# A helical minibinder on a PadR-family regulator

The surface covered by this binder lies on a bacterial transcription regulator, a PadR N-terminal domain-containing protein. It combines short stretches of helix, the loops beside them and a little strand. All structures and binding outcomes here came from computer modelling, and none was measured.

Target sequence: MLSNTELMLLHLLHQDGNMSGYDINRLVEQRGFREWAEIGMTSIYVSLNKLAKKELVRAELDIAKKGKGPTPKKYFLLPAGTSHLKQEVENGIQALRLKDSRFRLCISALSILNREEQKVLFKERVIALKNRKHELEHTTYIAQGGEGLPQNVRWLFQYSFDALQMEVNFANSVLKDLSADS

Starting binder, 64 residues: MSEEKKALAEKYVMEGMPIIPPGREEQYFDLVAEALLKKLSEFPDMSEDEMKEEIKKMLREVAK

This is the structural model for those sequences.
């Protein structure tokens, strides 16, 4: 399983093409990945080296920029990296975690999947979210005391109900858009 | 050496890049990042201020 930083890097190389470590650092800052995707405190330089050791990306000297000083490296997404990115996006859409920065990152890379794959995954997600919400409301909440719980504990349950409903609403809106674009 | 300190060091390298002549940032980023990671492995207790000063020195040296 790739870290969030590693997943982000595969996505950037897939979407934006071959880039130097400097260019990738610039894009990460420019696009706000640390804020909205909650990328952990890891070095992009170190993470690119880890991906290269895993043979998911390749580093090559950019001979077009040969001159005074060292020749910079460019990083290329390999076929194994593309396959890994696709699998991680599929897994992230199937995962049911509330306020999931991994899920948001997978949404940003969603185009690695075709439209039918996207429809199938989001249909499955809606069903799973509704089932989880039902279990929380009718099994867990009741078993812990339901309306007899202290008010602050009831607020925590309400927070979870509202979060799950938001996730259902979003997934349904995605399905609506995917169906409208025949 | 913690992953957090490595990321912080890389952030300070990016903040210092204006010292490098325009158009050469790609050439020297890898060199300075590698040198700084080596320095941090030798001095794992280096403070944020010490990291910033070390990065400035490295960037000035390569900018010559």
């Amino acid at each position: 399983m790739l870290s969030n930083t590693e997943l982000m890097l595969l996505h950037l190389l897939h979407q934006d093409g071959n880039m130097s470590g400097y260019d990738i650092n610039r894009l990460v800052e420019q696009r706000g990945f640390r804020e909205w995707a909650e990328i952990g405190m890891t070095s992009i330089y170190v993470s690119l080296n880890k991906l290269a050791k895993k043979e998911l990306v390749r580093a090559e000297l950019d001979i077009a920029k040969k001159g005074k000083g060292p020749t910079p490296k460019k990083y290329f997404l390999l076929p194994a990296g593309t396959s890994h990115l696709k699998q991680e996006v599929e897994n992230g859409i199937q995962a049911l975690r509330l306020k999931d920065s991994r899920f948001r990152l997978c949404i940003s890379a969603l185009s690695i999947l075709n439209r039918e794959e996207q429809k199938v995954l989001f249909k499955e997600r809606v069903i799973a979210l509704k089932n989880r919400k039902h279990e929380l409301e009718h099994t867990t909440y009741i078993a812990q005391g339901g309306e007899g719980l202290p008010q602050n504990v009831r607020w925590l349950f309400q927070y979870s109900f509202d979060a799950l409903q938001m996730e259902v609403n979003f997934a349904n809106s995605v399905l609506k858009d995917l169906s409208a674009d025949s | 050496m913690s992953e957090e300190k490595k990321a912080l060091a890389e952030k300070y390298v990016m903040e210092g890049m204006p010292i490098i002549p325009p158009g050469r940032e790609e050439q020297y980023f890898d060199l300075v990042a590698e040198a700084l990671l080596k320095k941090l492995s030798e001095f794992p207790d280096m403070s944020e201020d010490e990291m910033k000063e070390e990065i400035k020195k490295m960037l000035r040296e390569v900018a010559k």

The site included the target's helical segments around Y22 and Y45 and its loop from K65 to P72. Each mutant was built from the reference, the best design up to that point, and compared with it. The starting design, which the model could not place reliably on the target, was the first reference.

## Helix 1 and the connecting loop

The first mutant combined K6S in binder helix 1 with R24Y in the following loop. Neither original residue had contacts that could be assigned. It ranked worse and was set aside. Its placement was also uncertain, so contacts offered no explanation.

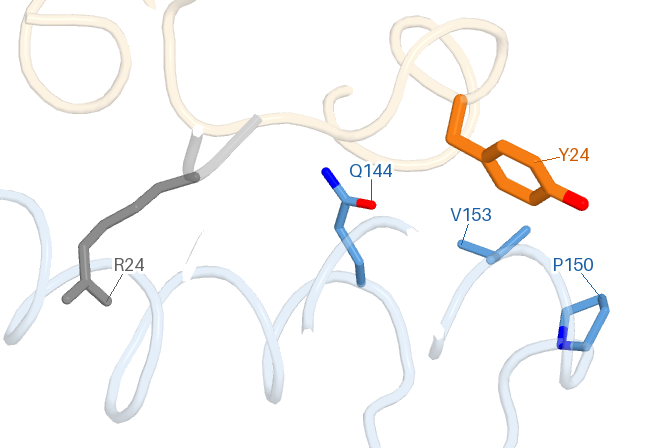
R24Y near target Q144, P150 and V153, with the old binder laid onto the new pose, the old side chain gray, the new one orange and target residues blue. Each close-up shows one of several predicted models, with close polar atoms joined by dashes; the description keeps to bonds found in a majority of the models.

P18K and P21L replaced prolines in helix 1 and the loop, again with no known contacts. The modelled interaction became far stronger, and this mutant became the reference. The binder now had a defined position, although neither K18 nor L21 touched the target consistently. Proline restricts the backbone and lacks an amide hydrogen, so the pair may have let the helices adopt a more suitable arrangement.

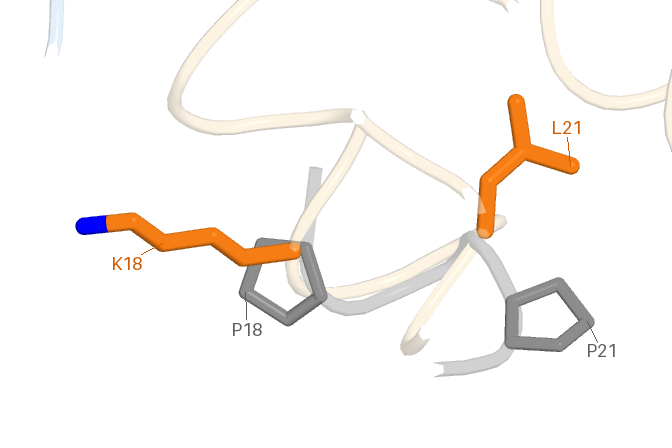
P18K and P21L, with no target residue near enough to draw.

## The patch around target Y22 and N25

E25R and F29D both fell in binder helix 2. E25 had rested against target Y22, and F29 against target G21, Y22 and Y45. The mutant ranked far lower and was dropped. It had no dependable binding position. A carboxylate probably suited this aromatic patch poorly, though the charge reversal at 25 may also have contributed.

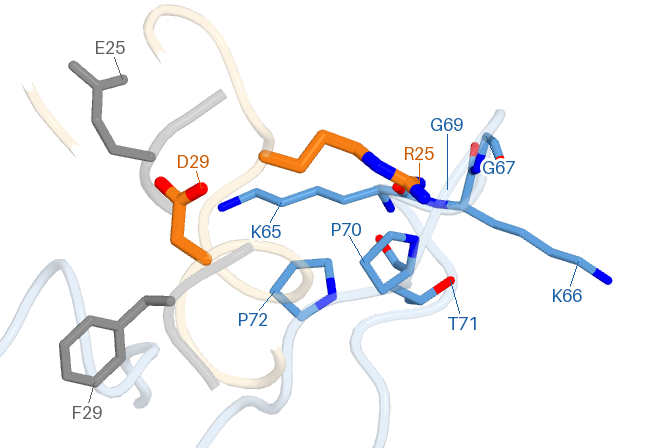
F29D and E25R laid onto the earlier pose, near target K65 to G67 and G69 to P72.

Next came E10L and M14S in helix 1. Binder E10 had hydrogen-bonded to target N25 and S43 and to the backbone of I44 and Y45, while binder M14 lay against target Y22 and N25. Predicted binding was far weaker, leaving the reference unchanged. The model could no longer settle on a placement. Leucine's side chain cannot form hydrogen bonds, and serine offers little of methionine's nonpolar surface, so either loss could have mattered.

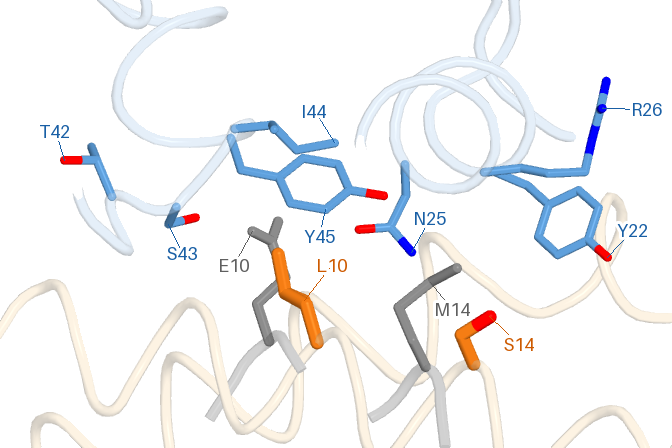
E10L and M14S beside target Y22, N25, R26 and T42 to Y45.

E3A removed a salt bridge to target K50, and its partner E10Y put an aromatic ring into the hydrogen-bond network around target N25 and S43. This pair ranked far worse and was not kept. No reliable complex emerged. Tyrosine was probably too bulky to stand in for the carboxylate, with the missing salt bridge a possible further cost.

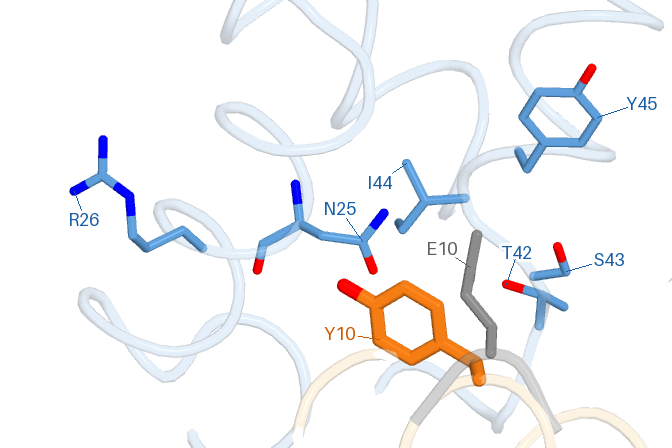
E10Y laid onto the earlier pose, beside target N25, R26 and T42 to Y45.

E10D shortened the acid that had reached target N25 and S43 to Y45, while F29M replaced the ring lying against target G21, Y22 and Y45. The mutant ranked lower and was discarded. D10 hydrogen-bonded instead to target T42 and the M41 backbone. M29 touched target Y22 and M41, and binder M14 lost target Y22. Charge alone seemed insufficient at position 10, where glutamate's reach may also have mattered.

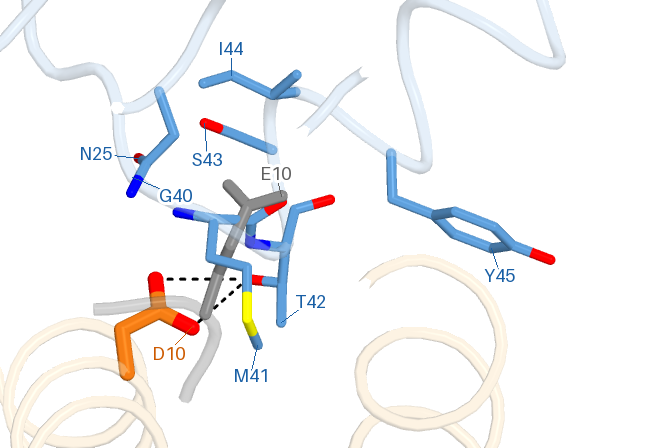
E10D with target N25 and G40 to Y45.

## The edges near target M41 and P70

E4R and L8D changed two helix 1 residues that had only grazed target M41. The modelled interaction grew far weaker, and the reference stayed. The binder lost its defined position, which such marginal contacts did not explain. Aspartate may have destabilized the binder itself, since it favors helices less than leucine does.

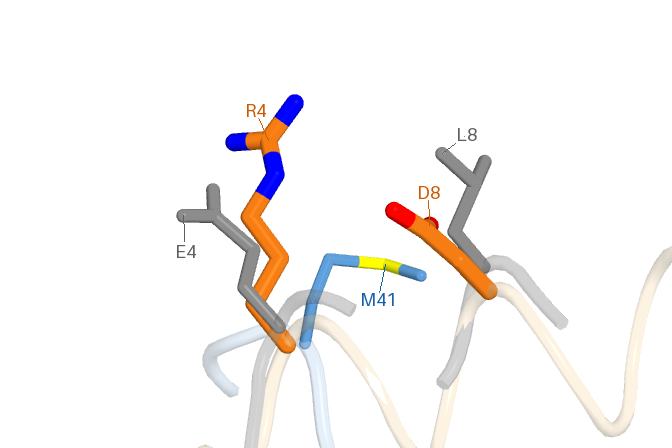
E4R and L8D laid onto the earlier pose, near target M41.

In helix 2, Q27F was paired with F29H. Binder Q27 had lain against target P70 and hydrogen-bonded to the K68 and P70 backbone, and binder F29 had covered the patch at target Y22. The result ranked far lower and was left behind. Its placement was unreliable. Phenylalanine could not reproduce the glutamine's hydrogen bonds, and histidine may have been too polar for position 29.

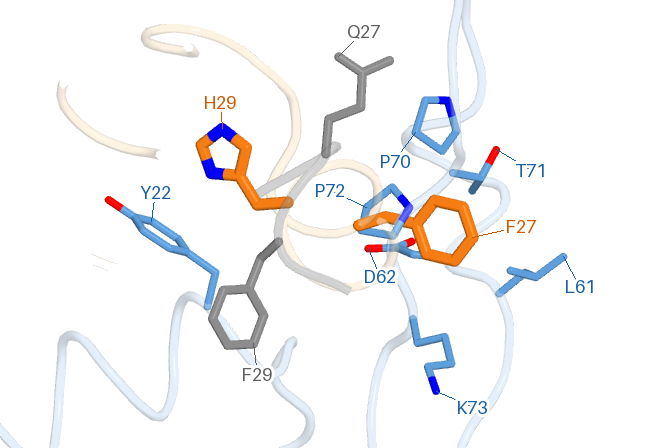
Q27F and F29H laid onto the earlier pose, near target Y22, L61, D62 and P70 to K73.

## Around target S20, S43 and Y45

E26Q neutralized a helix 2 residue that had formed a salt bridge with target K65, hydrogen-bonded to S20 and touched Y22 and P72, despite the nearby acids D23 and D62. Alongside it, A33L enlarged a side chain touching target Y45. The mutant ranked far worse and was not adopted. Q26 bonded to target D23 and gave up its former partners. L33 kept target Y45, but binder L37 lost target V46. The K65 and S20 interactions plausibly outweighed any relief from repulsion, although the leucine's share was unknown.

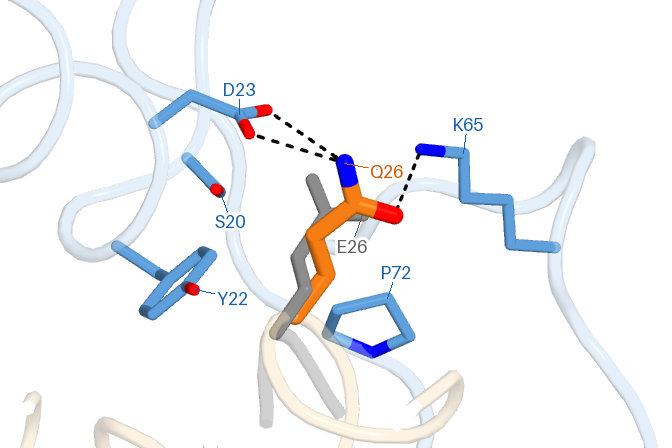
E26Q among target S20, Y22, D23, K65 and P72.

V13L and A33I enlarged two nonpolar residues. V13, in helix 1, had no persistent target contact, and A33 had touched target Y45. The modelled interaction got stronger, and both replacements entered the reference. I33 stayed against target Y45, while L13 made no lasting contact. Binder E10 gained nonbonded contact with that tyrosine, binder E34 lost it, and binder L37 lost target V46. Isoleucine may have fitted the ring well, or leucine may have improved the binder's own packing.

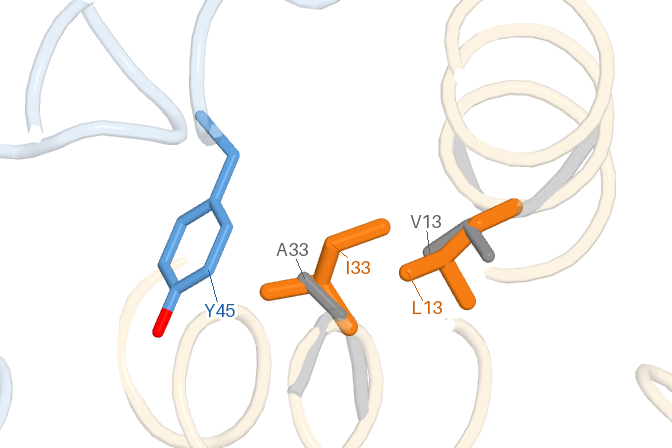
A33I and V13L, with target Y45.

E3L and E10Q each removed a negative charge from helix 1. In this reference E3 only brushed target M41, S43, V46 and K50, whereas E10 retained its network with target N25 and S43 to Y45. The mutant ranked lower and was dropped. The binder shifted, with L3 making no regular contact and Q10 bonding to the backbone of target M41 and T42. Binder A7 lost those residues, and binder M14 moved from target Y22 to M41. An amide, with one accepting oxygen instead of two, probably could not hold the original arrangement.

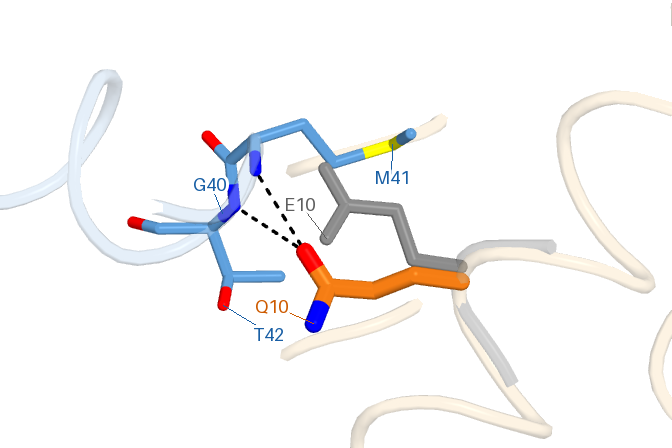
E10Q beside target G40, M41 and T42, with the old binder laid onto the new pose.

K6E reversed a helix 1 charge that had lightly touched target S43 and V46, and V32I enlarged a helix 2 residue with no consistent target contact. This mutant ranked higher and took over as the reference. E6 made the same light contacts, and I32 still had no regular partner, so contacts did not account for the gain. A better charge match with nearby target K50 was one possibility, and tighter packing within the binder was another.

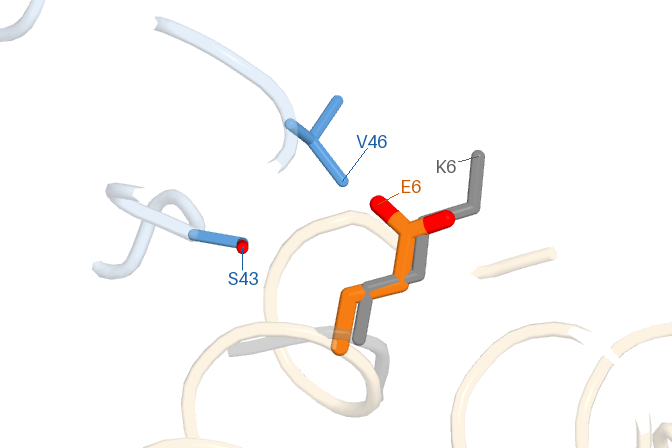
K6E next to target S43 and V46.

## The target's K65–K73 stretch and the helix 1 face

A7Q enlarged a helix 1 residue nestled against target M41 and T42. With it, E26M replaced the glutamate bonded to target S20 and K65. Predicted binding became far weaker, and neither replacement was retained. The model found no trustworthy position for the binder. As with E26Q, the salt bridge could no longer form, and glutamine may also have crowded the space at position 7.

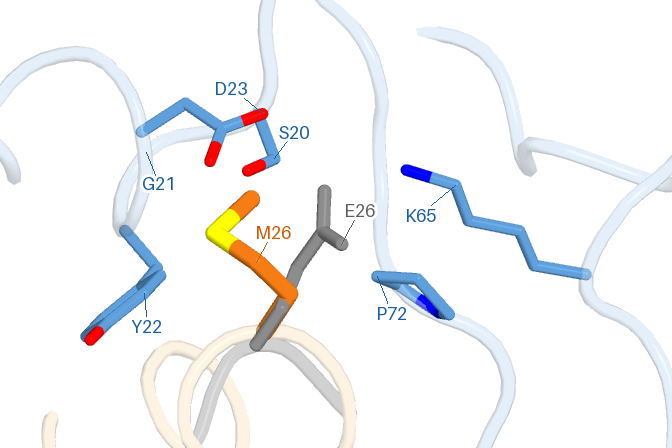
E26M laid onto the earlier pose, among target S20 to D23, K65 and P72.

E6K restored the lysine beside target S43 and V46, while Q27E altered the residue that had touched target P70 and hydrogen-bonded to the K68 backbone. The mutant ranked far worse, so the reference stood. No clear placement remained. Earlier references had docked with K6, which made Q27E the likelier cause, though it was not tested alone. Glutamate cannot donate a hydrogen bond to a backbone carbonyl as glutamine can.

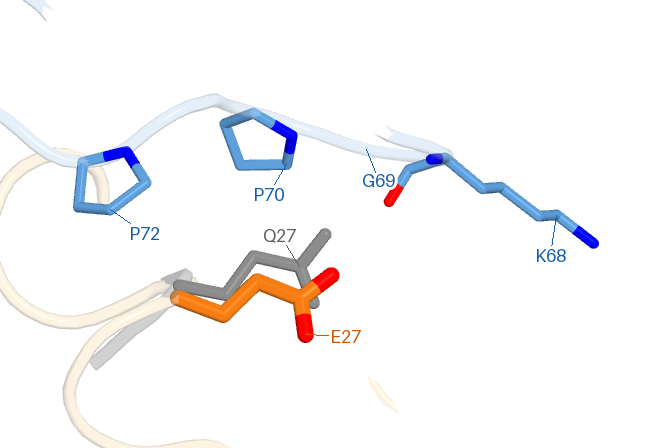
Q27E laid onto the earlier pose, beside target K68, G69, P70 and P72.

E10H and L37F introduced rings at the glutamate bonded to target N25 and S43 to Y45, and at a helix 2 leucine touching target Y45. They ranked far lower and were set aside. H10 kept a hydrogen bond to target N25 but lost those to S43 and the backbone. F37 spread across target S43, Y45 and V46. Binder E3 traded its salt bridge to target K50, present in this reference, for a hydrogen bond to T42, and binder M14 lost target R26. The broader aromatic contact apparently did not make up for the broken network.

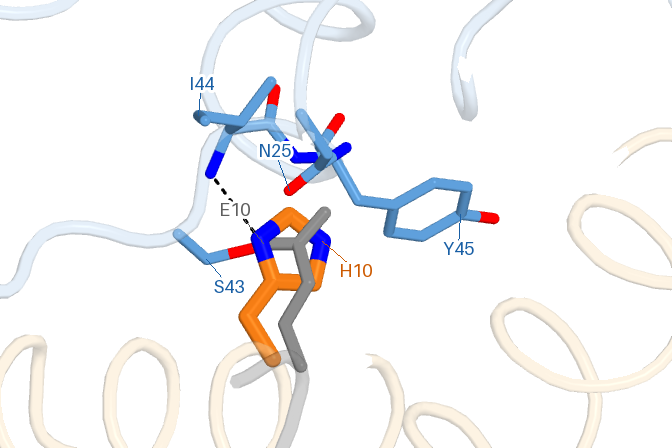
E10H with target N25, S43, I44 and Y45.

M14N replaced the methionine lying across target Y22, N25 and R26, and D30L replaced a helix 2 aspartate that had touched target K73 and hydrogen-bonded to its backbone. The modelled interaction was far weaker, and the mutant was not carried forward. Its position on the target was uncertain. Asparagine, like serine earlier, was probably too short and polar at 14, while leucine removed the hydrogen-bonding group at 30.

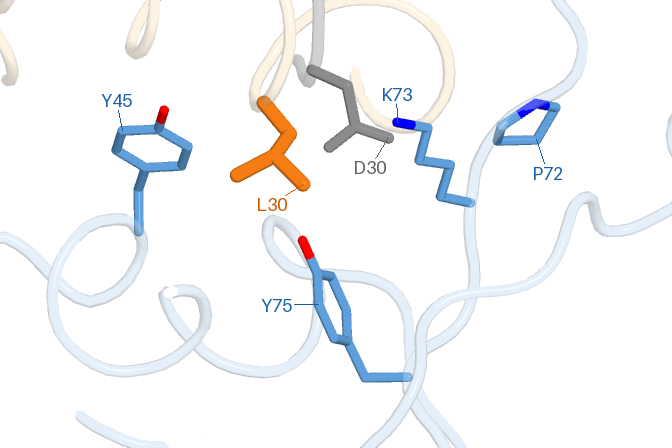
D30L near target Y45, P72, K73 and Y75.

## What this target wants from a binder

The best design carried K6E, V13L, P18K, P21L, V32I and A33I. It ranked far above the start and had a confidently predicted interface.

Final binder: MSEEKEALAEKYLMEGMKIILPGREEQYFDLIIEALLKKLSEFPDMSEDEMKEEIKKMLREVAK

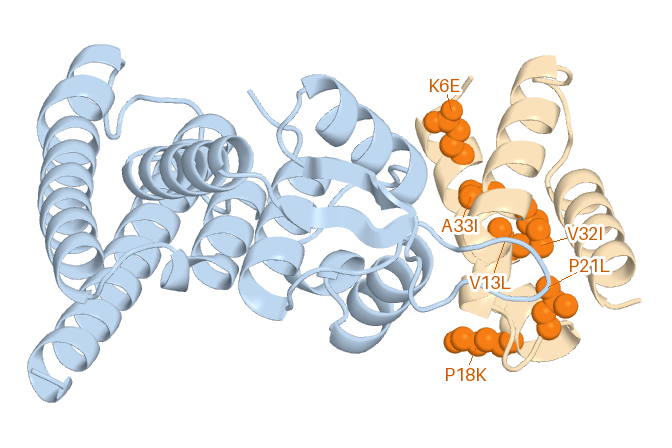
The final complex, with the target pale blue, the binder pale orange and side chains that differ from the start as orange spheres.

Replacements were always made in pairs, so preferences at single positions remain inferences. On helix 1, the predictions favored glutamate at 10, reaching target N25, S43 and the I44–Y45 backbone. Every mutant that changed it ranked lower, even with aspartate or glutamine. Around it they favored a small residue at 7 against target M41 and T42, a long nonpolar one at 14 against target Y22, and an acid at 3 near target K50.

On helix 2, they favored glutamate at 26 for target S20 and K65, glutamine at 27 for the K68 backbone, and aspartate at 30 for the K73 backbone. The target's tyrosines were best matched by nonpolar side chains, with binder F29 against Y22 and binder I33 and L37 against Y45. Binder E25 and Y28 added contact with target Y22 and P70, respectively.

The largest predicted gain came from replacing two prolines with residues that made no lasting target contact, suggesting that the binder's own shape mattered too. The predictions argued against keeping that proline pair, putting polar residues at 14 or 29, and trading the hydrogen-bonding side chains at 10, 26, 27 or 30 for either hydrophobic bulk or the close look-alikes tried here.